Scientist: The target is the terminase small subunit from Nocardia.

Target sequence: MARKGKAAGKVTPETMAKQQRCLDLAVRGITYAEIAEHEGYSGESGARAAVHAALKRAASEAAETVRPLMIARAEKLWEHGFGVMLEGRDQQDIDMFVKGAGVADKALARLMRLHGLDEPPAVQVSVGTDLESLKRDFAKLLDAGEPIEAEVVEGGDPE

Starting minibinder: SSSSSSRRRIASMVSASLSFLKEFDKKLDEILADDDDDDDDDRDERRRAKRVINKIIDGKEEAMEILEAA

A model of the two together, with the target as the first chain:
Amino acid sequence: MARKGKAAGKVTPETMAKQQRCLDLAVRGITYAEIAEHEGYSGESGARAAVHAALKRAASEAAETVRPLMIARAEKLWEHGFGVMLEGRDQQDIDMFVKGAGVADKALARLMRLHGLDEPPAVQVSVGTDLESLKRDFAKLLDAGEPIEAEVVEGGDPE
Amino acid sequence: SSSSSSRRRIASMVSASLSFLKEFDKKLDEILADDDDDDDDDRDERRRAKRVINKIIDGKEEAMEILEAA
Repeated sequence: MARKGKAAGKVTPETMAKQQRCLDLAVRGITYAEIAEHEGYSGESGARAAVHAALKRAASEAAETVRPLMIARAEKLWEHGFGVMLEGRDQQDIDMFVKGAGVADKALARLMRLHGLDEPPAVQVSVGTDLESLKRDFAKLLDAGEPIEAEVVEGGDPE
Repeated sequence: SSSSSSRRRIASMVSASLSFLKEFDKKLDEILADDDDDDDDDRDERRRAKRVINKIIDGKEEAMEILEAA
């Protein structure tokens, strides 16, 4: 449901519990129309808004839990990239220097984003009504703050 | 407050990266100015590296402005 401007920031425990029930039903594959009927909404839009509110809250809580880990990983990535820059400079290796500089640059951009120093990209939430759409939306919300695969590739040299 | 400490640490990292980037950019300027006998492929590689380094320098200088304003 599109938020009502006056009451948008005042969610009661009863409302949060109802929203969570809606999310639980959606995860089981219940359609928004069926959720609306079950939970007493006048239409699908109320049920959809409830599911999306619960999903956004869960993603925000998950992001806050992992944020210190992601900061530590980004700092280690910077240390690695900076070390490669130093090695490239000392060996007068242009390719090594540029690669190290790129890694350090990416780590710094990530650190700034994790500390709220960049404007976050707008999170586009899918309008889908099925489980695959919900999983995709949740993954997008989790990934908005931290791309993990880049760190694994940088530290995961197969040699 | 505590956000000031985090901002200062990030600024230190950005500043260190900028220092090395600018040092290497200056070396590339000297090499390119003195390249009359260099292979065309080697000169093109140096120009590509200089463009990448300058893009990163520009981005990190913008980052410093954000860190100082916040």

All structures and changes in binding discussed here are computed, not measured.

Is predicted binding worse or better with R to L at binder position 9 and E to N at 23?

Colleague: Much worse. In the binder's first helix, R9 forms a salt bridge with target E75, and E23 with target R89. L9 only grazes E75, and N23 has no lasting contact. Losing both charge pairs probably explains the drop, though their shares can't be separated.

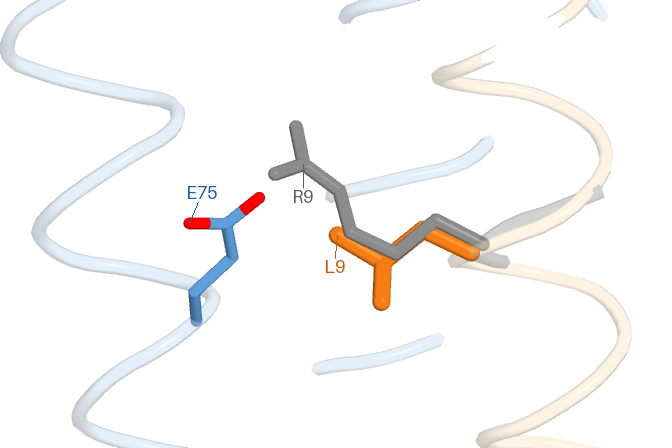
R to L at 9 near E75, with the old side chain gray, the new one orange and target residues blue. Dashes in these pictures mark polar contacts in a single prediction; the text counts only contacts that most of the models share.

Scientist: Does V to D at 14, with V to I at 52, enhance predicted affinity over the parent, our best design so far?

Colleague: No, it is greatly diminished, with no reliable pose. In the parent, V14 rests on target L108, while V52 in the second helix skims target V98. Putting a charge against leucine seems more disruptive than adding one carbon at 52.

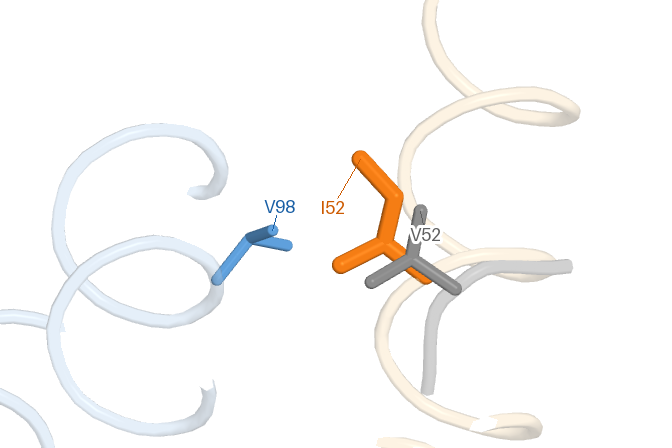
V to I at 52 near target V98, overlaid on the parent's pose.

Scientist: With A to L at 49 and A to M at 63, does the modelled binder become less sticky?

Colleague: Yes, less sticky. L49 settles against target I94 and V98, which alanine hardly reached, and M63 adds target L108 and A109 to the existing M112 contact. But the pose shifts, so the extra bulk may displace the second helix.

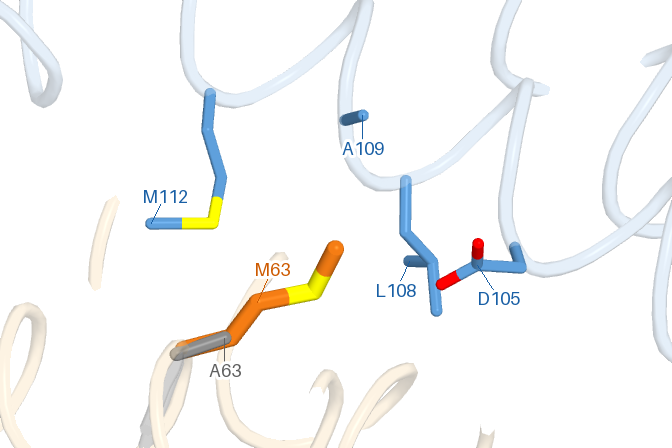
A to M at 63 among target D105, L108, A109 and M112, with the parent overlaid on the new pose.

Scientist: Is predicted binding worse or better with F to L at 24 and I to T at 56?

Colleague: Far worse, and the pose is uncertain. The parent's F24 lies against target I94 and F97, and its I56 against target A101 and D105. Both replacements are smaller and threonine is polar, so they plausibly leave these patches poorly covered.

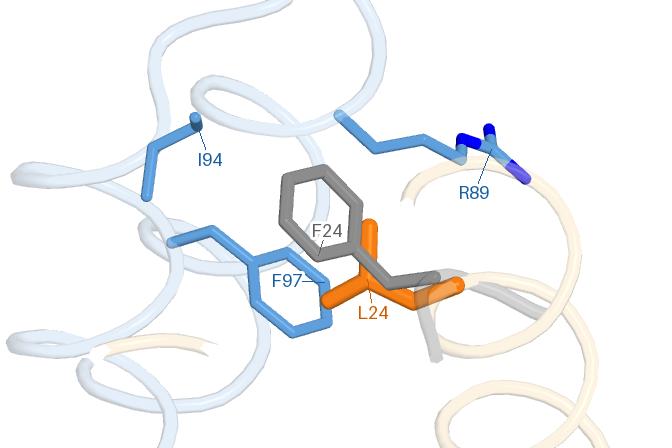
F to L at 24 near target R89, I94 and F97, overlaid on the parent's pose.

Scientist: Does L to Y at 21, with A to P at 63, enhance computed affinity?

Colleague: No, it falls sharply. L21 sits against target M85 and F97. Tyrosine keeps M85 but trades F97 for A101, hydrogen bonding to its backbone. P63 still touches target M112, but the pose shifts: binder M13 moves from target L108 to L111, and binder I66 leaves M112. The larger ring or proline's strain on the helix could be responsible.

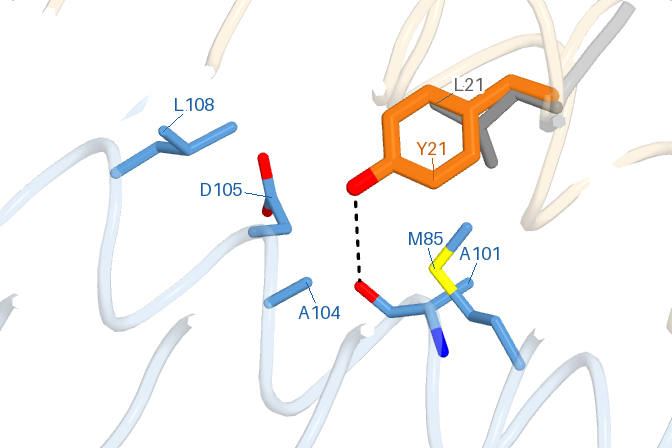
L to Y at 21 near target M85 and A101, with the parent overlaid on the new pose.

Scientist: With F to D at 20 and L to Y at 28, is the binder predicted to be less sticky?

Colleague: Yes, much less, with no dependable pose. The parent's F20 covers target F82, L86 and R89, and its L28 meets target I94. Despite the nearby arginine, aspartate probably suits this oily patch badly, and tyrosine may add crowding.

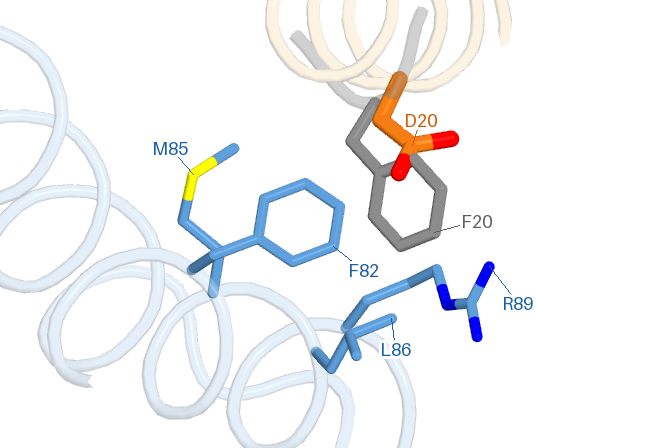
F to D at 20 near target F82, M85, L86 and R89, overlaid on the parent's pose.

Scientist: Is modelled binding worse or better with F to M at 20 and A to L at 63?

Colleague: Neither; about the same, so the parent stays. Flexible M20 keeps phenylalanine's partners and also reaches target M85 and F97. L63 touches target M112, as alanine did. Position 20 apparently doesn't need a ring, although opposing effects could be cancelling.

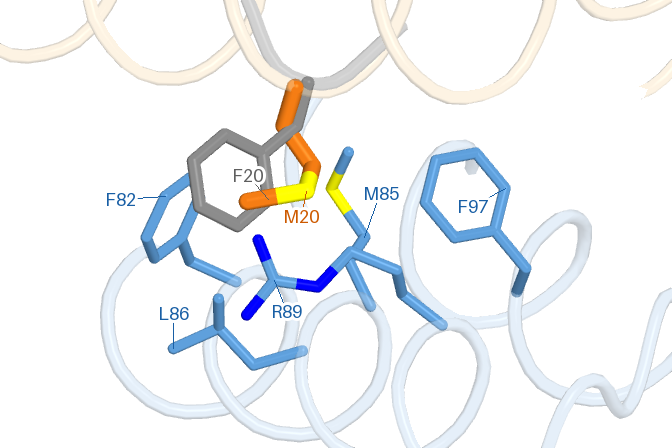
F to M at 20 among target F82, M85, L86, R89 and F97.

Scientist: Does S to L at 6, with L to F at 21, enhance predicted affinity?

Colleague: No, it is greatly diminished, and no convincing pose emerges. The parent's S6 only brushes target H115, while its L21 nestles against target M85 and F97. Both aromatics tried at 21 accompany large losses, suggesting limited room, though neither comes alone.

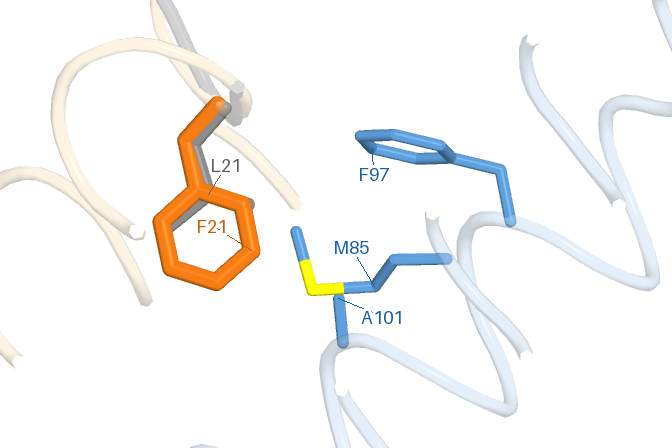
L to F at 21 near target M85, F97 and A101, overlaid on the parent's pose.

Scientist: With E to Q at 45 and K to L at 60, does the modelled binder become less sticky?

Colleague: No, it becomes stickier, and this is the new parent. E45 has no stable contact, whereas neutral Q45 hydrogen bonds to target D95. L60 gives up lysine's salt bridge with target D105 but stays against L108, where a wholly nonpolar side chain may fit better. Binder K55 also picks up target V123.

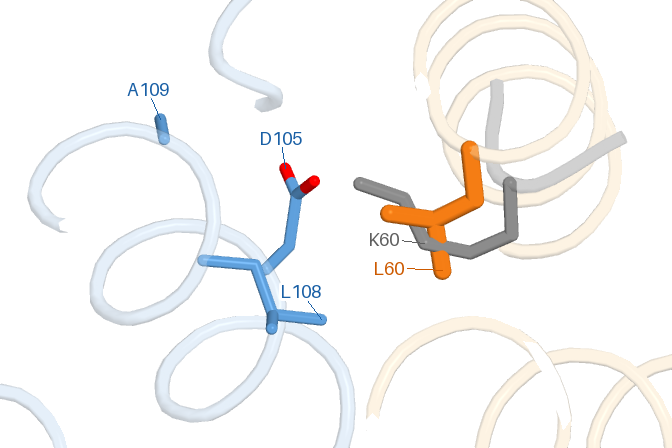
K to L at 60 beside target D105, L108 and A109.

Scientist: Is predicted binding worse or better with S to R at 6 and R to T at 48?

Colleague: Much worse. Position 6 leans on target H115 before and after, and 48 has no persistent contact either way. Elsewhere, binder F24 loses target R89, and binder K55 and I56 lose target V123. Contacts at the changed positions don't explain the drop.

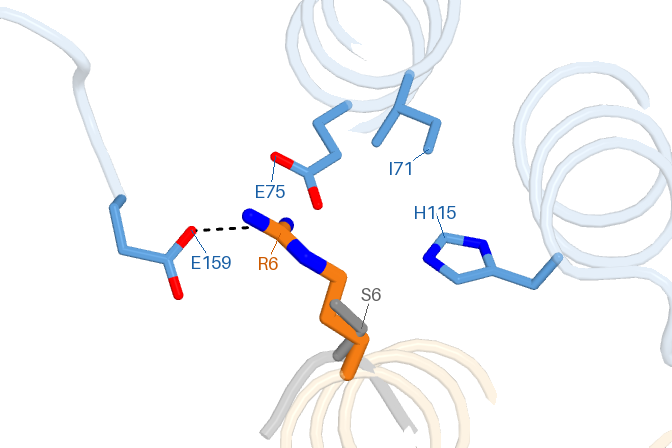
S to R at 6 near target I71, E75, H115 and E159.

Scientist: Does A to L at 49, with I to K at 66, enhance computed affinity?

Colleague: No, it drops steeply, and the pose is unreliable. The parent's A49 hardly reaches target I94 and V98, while its I66 lies against target M112 and L117. Lysine probably suits that nonpolar pair poorly, but L49 also appeared in an earlier loss and may contribute.

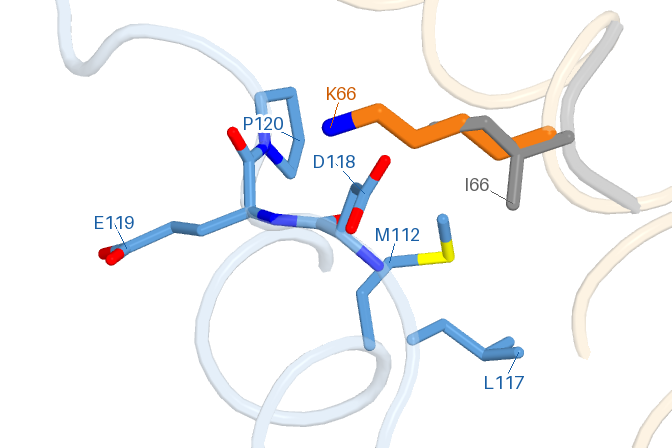
I to K at 66 near target M112, L117 and D118, overlaid on the parent's pose.

Scientist: With R to I at 7 and S to T at 17, is the binder predicted to be less sticky?

Colleague: No, stickier, so both changes carry forward. Position 7 just skims target L117 either way. T17 keeps serine's hydrogen bond to target W78 and adds packing against M85 and L108. Its extra methyl group is a plausible source of the gain, though untested alone.

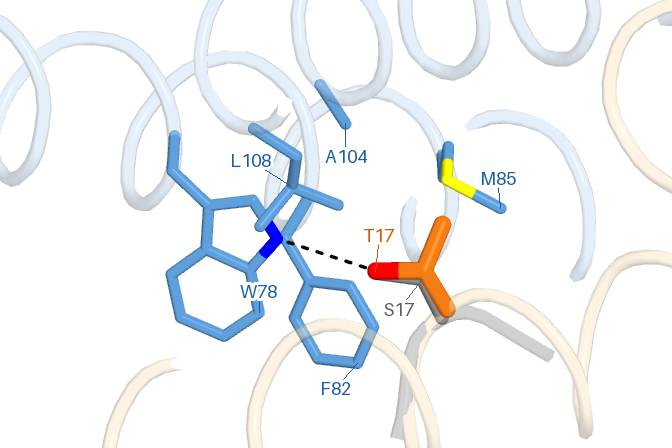
S to T at 17 among target W78, F82, M85, A104 and L108.

Scientist: Is modelled binding worse or better with S to R at 5 and D to G at 39?

Colleague: Neither; essentially unchanged, and we keep the parent. Position 5 in the first helix and 39 in the loop make no lasting target contact before or after. Binder T17 loses target L108, apparently at little cost.

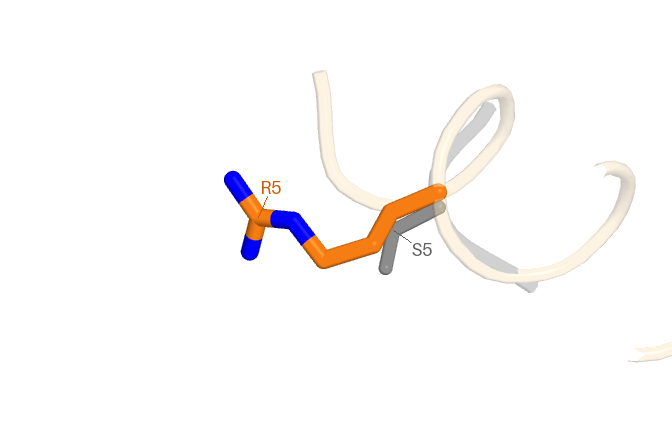
S to R at 5, with the parent overlaid on the new pose and no target residue close enough to draw.

Scientist: Does A to Y at 49, with I to W at 66, enhance predicted affinity?

Colleague: No, it is diminished. Y49 reaches much further than alanine, meeting target I94, D95 and V98 and hydrogen bonding to D95. But W66 leaves target M112 and L117 for D118 and P120, and binder R46 loses target I94. The new contacts may not repay the lost nonpolar packing.

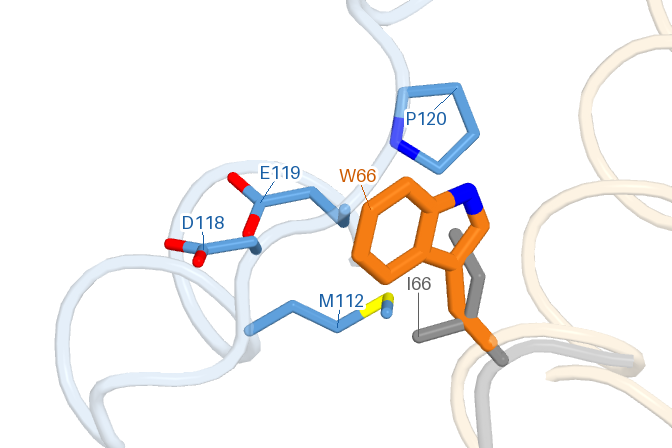
I to W at 66 near target M112, D118, E119 and P120, with the parent overlaid on the new pose.

Scientist: With S to R at 3 and F to L at 20, does the modelled binder become less sticky?

Colleague: No, it becomes stickier and takes over as parent. R3 hydrogen bonds to the backbone of target H115, where serine had no steady partner. L20 keeps target F82, L86 and R89 and adds M85 and F97. Methionine reached the same residues without a gain, so R3 or leucine's shape may make the difference.

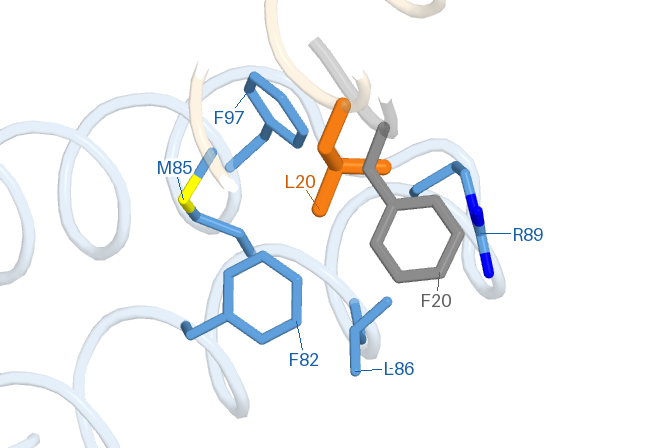
F to L at 20 among target F82, M85, L86, R89 and F97.

Scientist: Is predicted binding worse or better with I to L at 10 and D to S at 37?

Colleague: Neither; it is comparable, so the parent stands. L10 keeps target L111 and H115 and adds M112, while binder M13 loses target L108, perhaps an even trade. Loop position 37 stays out of steady contact.

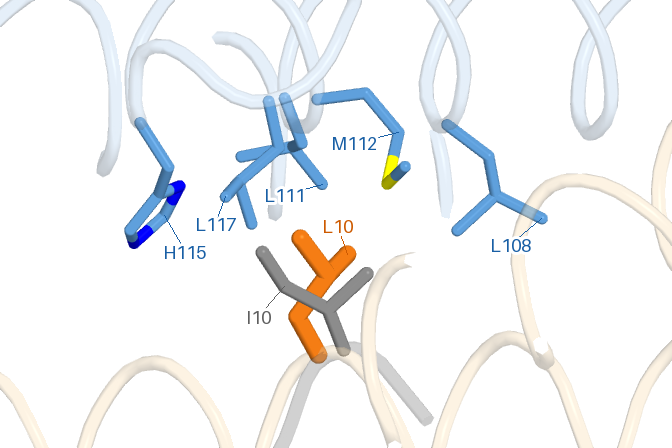
I to L at 10 among target L108, L111, M112, H115 and L117.

Scientist: Does L to F at 60, with A to V at 63, enhance computed affinity?

Colleague: No, it is greatly diminished. F60 keeps target L108 and adds D105, which binder I56 loses. V63 still meets target M112. The ring may crowd its neighbours, and valine favors helices less than alanine, but the contacts hardly explain so large a drop.

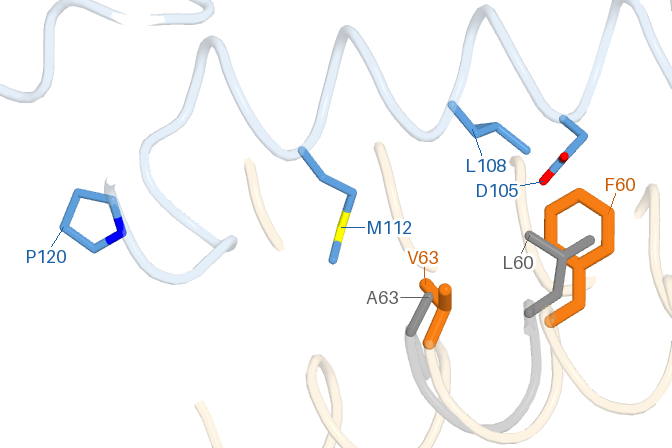
L to F at 60 and A to V at 63 near target D105, L108, M112 and P120.

Scientist: With D to N at 34 and Q to E at 45, is the binder predicted to be less sticky?

Colleague: No, about equally sticky, and the parent remains. Position 34 has no stable target contact either way. E45 replaces the hydrogen bond to target D95 with a nearby like charge. That this costs so little hints that L60 mattered more than Q45 in their joint gain.

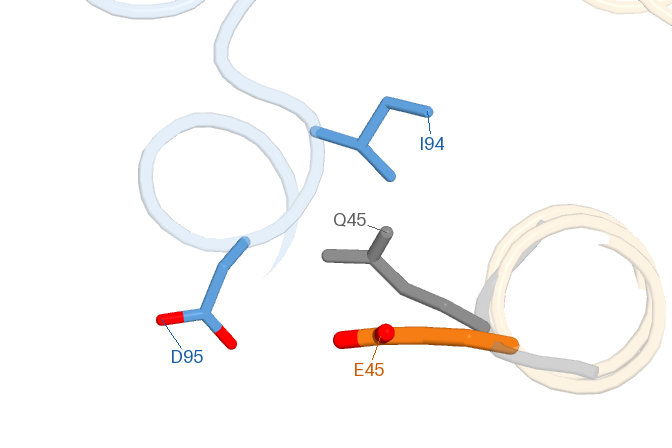
Q to E at 45 near target I94 and D95.

Scientist: Which design is best overall, and what does this target want?

Colleague: The current parent, carrying R3, I7, T17, L20, Q45 and L60. It has a confidently modelled interface and is predicted to bind far better than the start.

Final sequence: SSRSSSIRRIASMVSATLSLLKEFDKKLDEILADDDDDDDDDRDQRRRAKRVINKIIDGLEEAMEILEAA

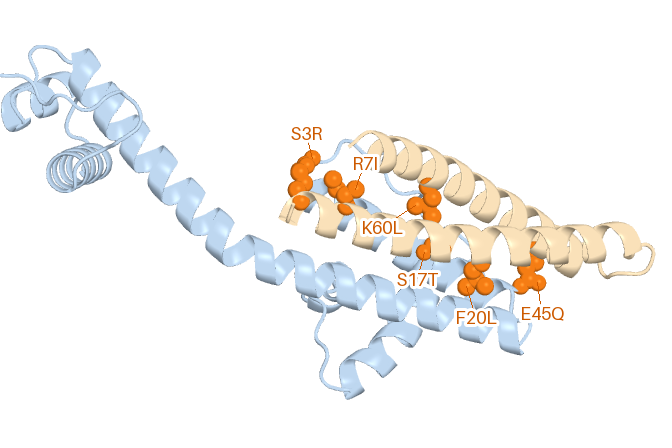
The final complex, with the target pale blue, the binder pale orange and side chains that differ from the start as orange spheres.

Colleague: The predictions favor a mostly nonpolar face across both binder helices. On the first, I10, M13 and V14 cover the target's L108 to H115 region, while L20, L21, F24 and L28 cover its F82 to F97 patch. Binder T17 combines packing with a hydrogen bond to target W78. On the second helix, I53, I56, L60, A63 and I66 follow the target from F97 to L117.

They also favor keeping polar partners around that face: binder R9 with target E75, binder E23 with target R89, and binder R3 with the backbone of target H115.

With the caveat that every change comes paired, they argue against charges at binder positions 14, 20 and 66, aromatics at 21, 60 and 66, larger residues at 6 and 49, and smaller ones at 24 and 56. Nothing tried at 63 improves on alanine, and extra contacts alone don't ensure better predicted binding.